# Side-chain requirements of a minibinder against a (p)ppGpp synthetase/hydrolase

A helical surface that mixes exposed aromatic rings with carboxylates and amides poses a chemical problem: a binder must cover the nonpolar groups without leaving their polar neighbours short of partners. Here a 79-residue minibinder was modelled against such a site on the bifunctional (p)ppGpp synthetase/guanosine-3',5'-bis(diphosphate) 3'-pyrophosphohydrolase of Malaciobacter pacificus. All structures and effects were computed, and none rested on a binding measurement.

Target sequence, possibly a single domain: MMFSQDNYLKVINYISKVYSDDIESFKHSISVSTEVLYTCIECKLDSDKTNFLITLSCLIDVFSKSNLVYDDIFNDFGFEIAEALESLSLNKMLKNKNQLQENINQILTLDYEIQMIKLADQIIKIENNNTTLKESKFILSCLKNSNLYLSQRLEKKIENLL

Starting binder: MKLITVVEMLIRNGGSVYIKEYELYDDGRAYIYIFMRPEDEREWRLVFSNVRKVRNVERYREFLQERARRHNERELRRR

Each mutant was built from, and compared with, the best design so far, termed the parent sequence.

## The loop and helix facing the acidic residues

Lysine in place of binder Arg55 left predicted binding about the same and was not kept. Both loop residues lay against target Asp71 and hydrogen-bonded to it through their backbone, a bond that requires no particular side chain.

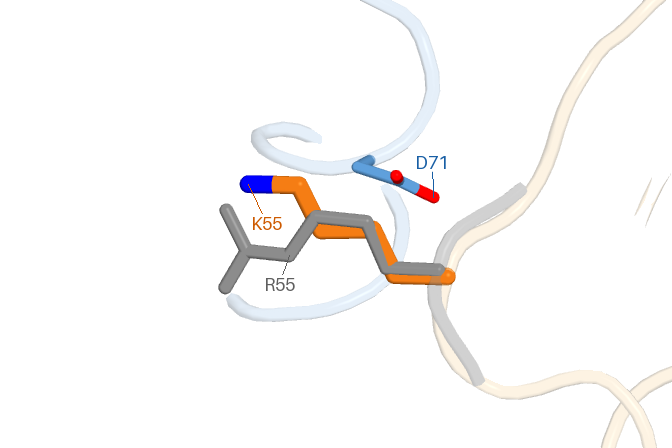
Lysine (orange) in place of Arg55 (gray), beside target Asp71 (blue). These views use one predicted model apiece and draw its polar contacts as dashes; the text goes by what most predictions agree on, which may be fewer bonds.

With histidine in place of Arg67, predicted binding was stronger. This helix position exchanged a salt bridge to target Glu83 for contact with target Phe79 and Glu80, including a hydrogen bond to the latter. A compact ring may have suited that surface better, although neighbouring contacts also changed: binder Tyr60, for example, lost its bond to target Glu83 and reached target Phe74. This mutant became the parent sequence.

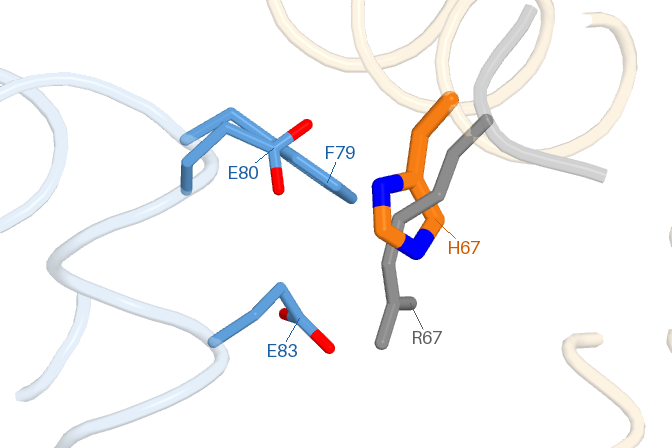
Histidine in place of Arg67, with target Phe79, Glu80 and Glu83.

Glutamate in place of both Ile11 and Arg70, with lysine in place of Arg55, lowered predicted affinity. Binder Glu11 still touched target Thr109, but salt bridges to target Glu80 and Asp71 disappeared. Adding two carboxylates near an acidic surface was a plausible cause.

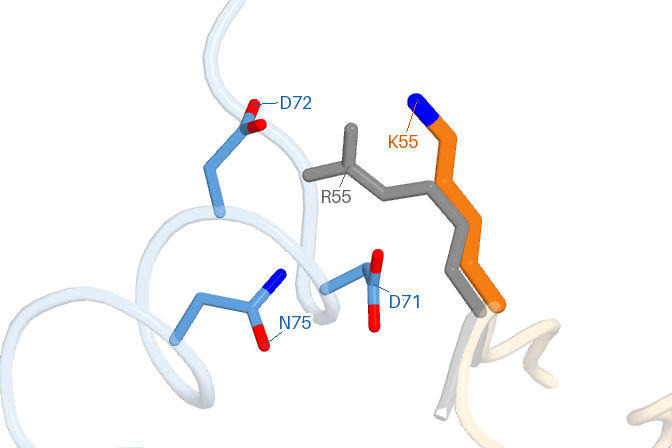
Lysine in place of Arg55, near target Asp71, Asp72 and Asn75.

## The strands and the adjoining loop

Phenylalanine in place of both Tyr18 and His67, with valine in place of Arg52, left computed binding essentially unchanged, so the parent sequence stayed. Both new rings preserved their predecessors' packing. Binder Val52 touched target Tyr70 and Glu86 but could not form arginine's salt bridges to Glu83 and Glu86. New hydrogen bonds elsewhere, to target Tyr112 and Ser87, may have compensated.

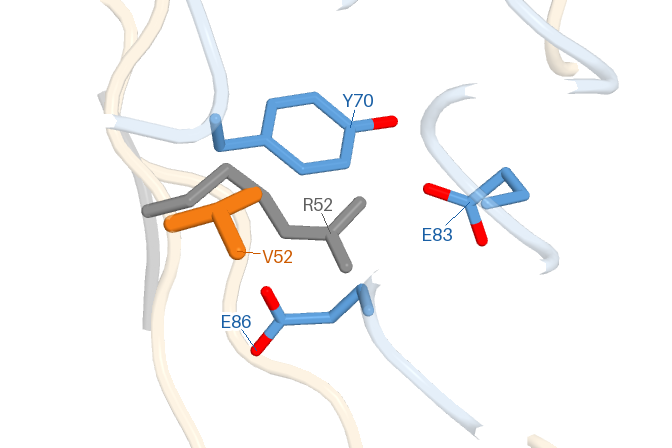
Valine in place of Arg52, with target Tyr70, Glu83 and Glu86.

Lysine in place of Arg55, now tested alone in the His67 background, again gave similar predicted affinity and was not adopted. The backbone bond to target Asp71 survived while the salt bridge was lost, suggesting that this bridge was dispensable.

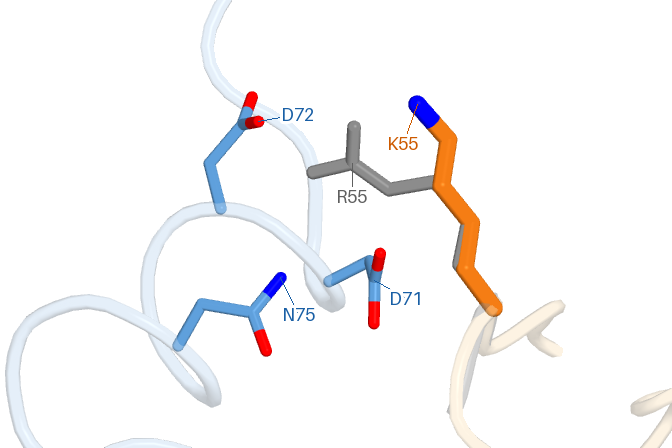
Lysine in place of Arg55, alongside target Asp71, Asp72 and Asn75.

A mutant with lysine in place of Arg55, leucine in place of Arg59 and phenylalanine in place of Leu64 was predicted to bind more weakly. The new helix residues still met target Phe74 and Phe79, respectively, but leucine could not hydrogen-bond to target Asn75. Since lysine alone had been neutral, one or both helix substitutions were probably responsible.

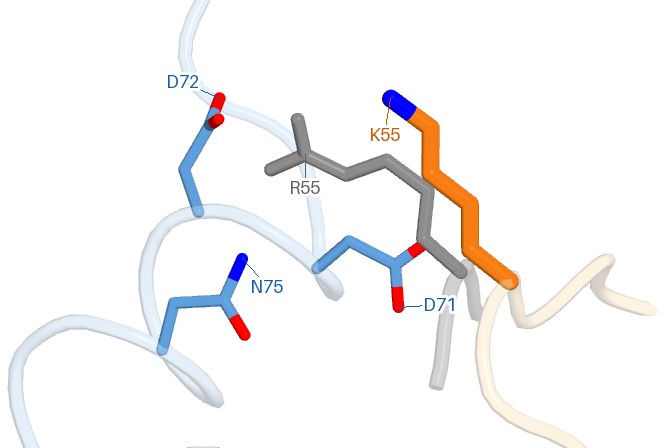
Target Asp71, Asp72 and Asn75 around lysine in place of binder Arg55.

Computed binding went down with phenylalanine in place of Arg55. The backbone bond to target Asp71 remained, but packing and charge pairing there were lost, as was the bridge from binder Arg52 to target Glu86. Given the tolerance for lysine, this loop position seemed to prefer a flexible cation, even without a steady salt bridge.

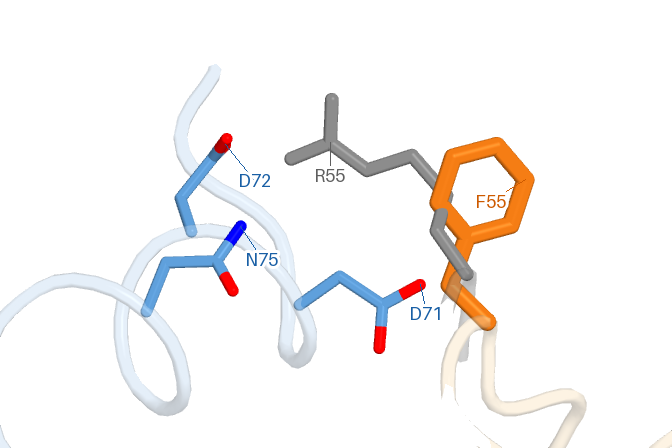
Phenylalanine in place of Arg55, with target Asp71, Asp72 and Asn75.

Glycine in place of Ile34, histidine in place of Arg52 and methionine in place of Asn56 made predicted binding far weaker. The binder shifted, its residue 34 no longer covered target Gln106 and Thr109, and its residue 52 traded both salt bridges for a hydrogen bond to Gln106. Binder position 56 made no lasting contact before or after. Glycine may also have destabilized the strand, but the effects could not be separated.

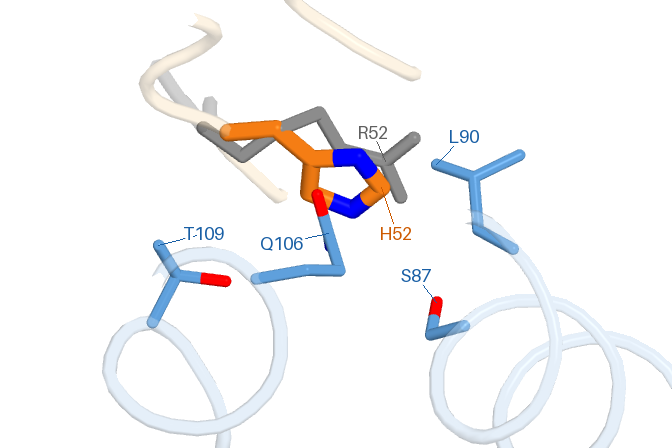
Histidine in place of Arg52, with the old binder superimposed on the new pose, near target Ser87, Leu90, Gln106 and Thr109.

Tyrosine in place of Phe48 made little difference to predicted affinity and was not retained. It added a hydrogen bond to target Gln106 and contact with target Glu102, gains perhaps offset by the cost of desolvating its hydroxyl.

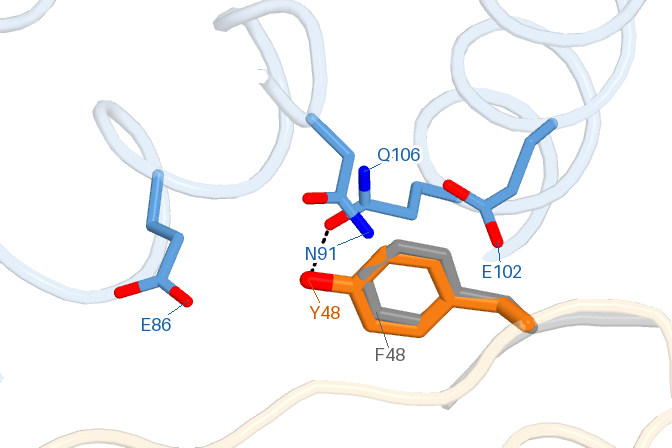
Tyrosine in place of Phe48, with target Glu86, Asn91, Glu102 and Gln106.

## The aromatic patch and the face of the sheet

With alanine in place of Lys20, proline in place of Tyr60 and leucine in place of Phe63, the design was expected to be a much weaker binder. Binder Lys20 had only grazed the target, whereas Tyr60 had spanned the target's aromatic patch of Tyr70, Phe74 and Phe79. Proline lost those contacts and probably disturbed the helix. The binder docked differently, with its Leu63 against all three rings.

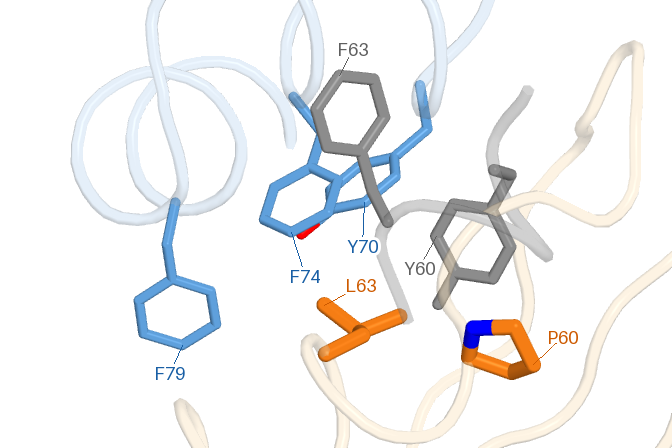
Leucine in place of Phe63 and proline in place of Tyr60, with the old binder superimposed on the new pose, beside target Tyr70, Phe74 and Phe79.

Predicted affinity was far lower with tryptophan in place of Tyr18, threonine in place of Val54 and proline in place of Arg70. Tryptophan added contact with target Asn105, while threonine left target Tyr70 to hydrogen-bond with Asp71. Salt bridges from binder positions 70 and 74 to target Glu80 and Asp111 both vanished, consistent with proline distorting the helix.

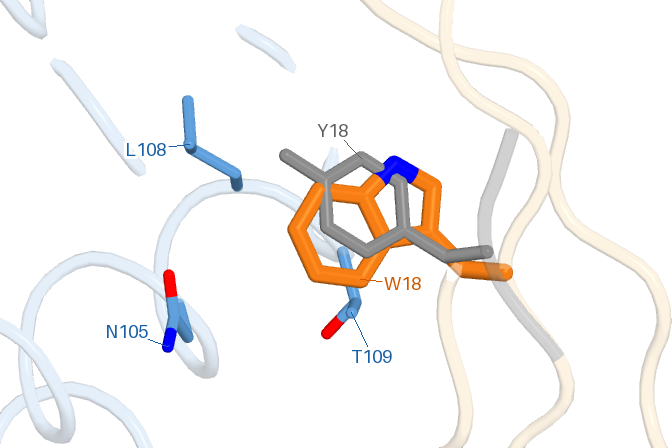
Tryptophan in place of Tyr18, with target Asn105, Leu108 and Thr109.

Histidine in place of Ile11, with arginine in place of both Asn13 and Tyr60, sent computed binding sharply down. The strand substitutions added hydrogen bonds to the target backbone, and binder Arg60 paired with target Asp71. However, Arg60 did not reach target Phe74, and binder Val54 lost target Tyr70. The polar gains apparently failed to repay the lost packing.

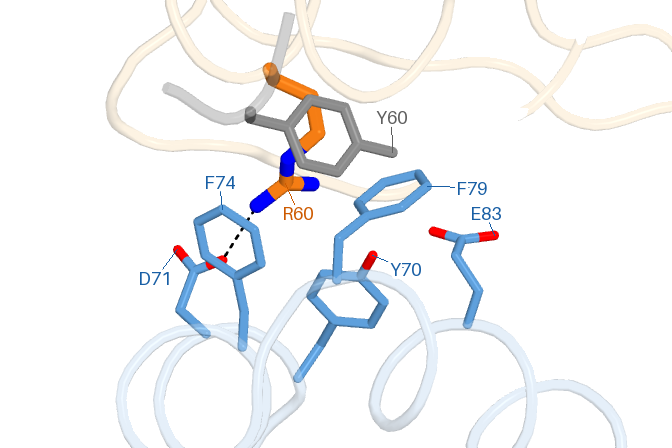
Arginine in place of Tyr60, with target Tyr70, Asp71, Phe74 and Phe79.

Alanine in place of Ile11, leucine in place of Phe48 and phenylalanine in place of Arg74 weakened predicted binding. The smaller strand residues still touched target Thr109 and Gln106, respectively. The clearest loss was the salt bridge from binder Arg74 to target Asp111, although its contribution was not isolated.

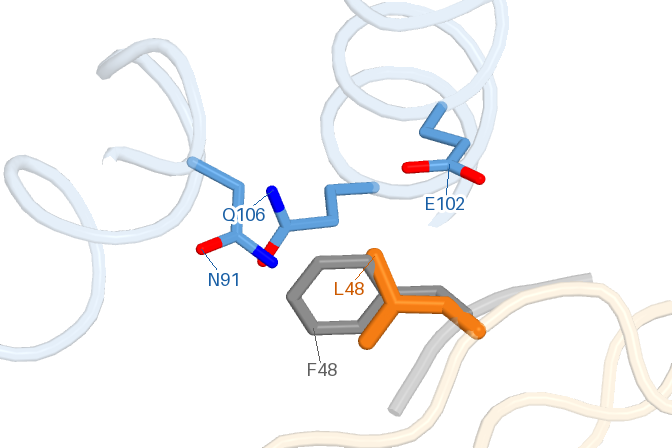
Leucine in place of Phe48, with target Asn91, Glu102 and Gln106.

The mutant carrying valine in place of Phe48, lysine in place of Tyr60 and leucine in place of Phe63 had lower predicted affinity. Valine and leucine maintained the earlier contacts. Binder Lys60 bridged to target Asp71 but gave up target Tyr70 and Phe79, and binder Arg59 also disengaged. Again, an ion pair seemed a poor replacement for the tyrosine ring.

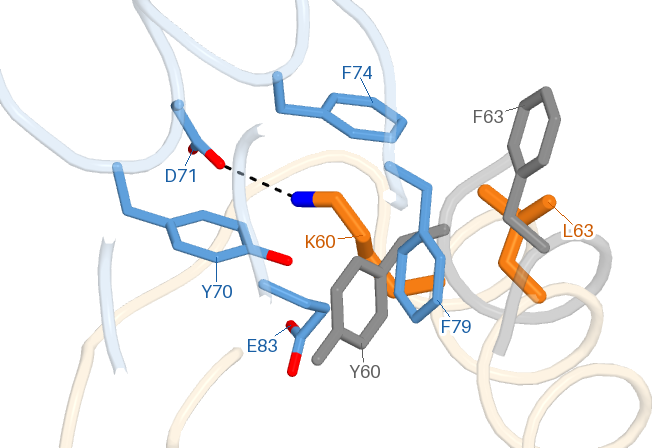
Lysine in place of Tyr60 and leucine in place of Phe63, with target Tyr70, Asp71, Phe74 and Phe79.

With alanine in place of Phe48, glycine in place of Lys53 and aspartate in place of Phe63, the design was predicted to bind more tightly, and all three were kept. Binder Ala48 touched target Glu102 and Gln106, and the backbone of binder Ser49 gained a hydrogen bond to Glu102, perhaps because the strand could approach more closely. Binder position 53 remained peripheral, while Asp63 kept contact with target Phe79 but lost Phe74. The contacts did not fully explain the gain, and no single substitution could be credited.

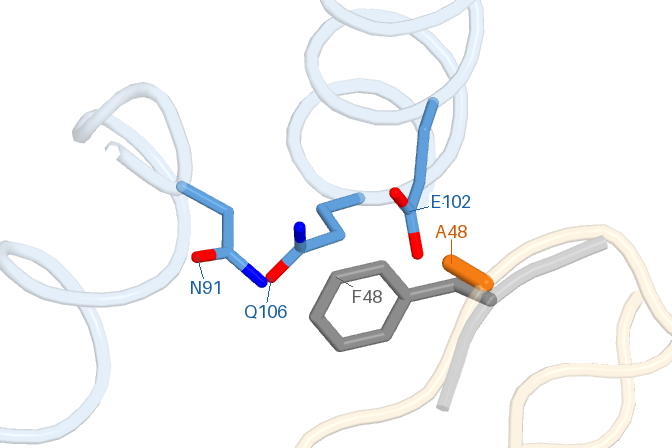
Alanine in place of Phe48, with target Asn91, Glu102 and Gln106.

## The interface as a whole

The best design combined Ala48, Gly53, Asp63 and His67, and its predicted binding was far stronger than that of the starting binder, with a confidently modelled interface.

Final binder: MKLITVVEMLIRNGGSVYIKEYELYDDGRAYIYIFMRPEDEREWRLVASNVRGVRNVERYREDLQEHARRHNERELRRR

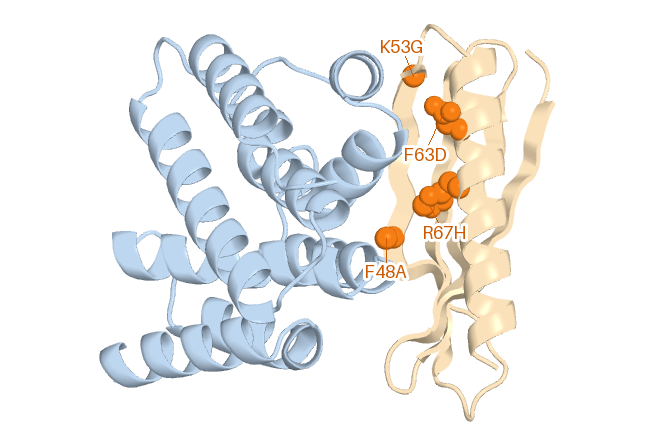
The final complex, with the target pale blue, the binder pale orange and side chains differing from the start as orange spheres.

The predictions favored an aromatic ring at binder position 60, supported by Val54, over target Tyr70, Phe74 and Phe79. On the binder's sheet, Ile11, Tyr18 and Ile34 provided nonpolar cover around target Thr109. A ring suited binder position 67 and a flexible cation position 55, while position 48 did not need a large side chain. Binder Arg52 and Arg74 paired with target carboxylates, although valine at 52 was tolerated in one combination.

The predictions disfavored phenylalanine at binder position 55. On the less certain evidence of combined substitutions, they also argued against proline in the binder's helix, glycine at 34, glutamates at 11 and 70, and exchanging the ring at 60 for a charged side chain.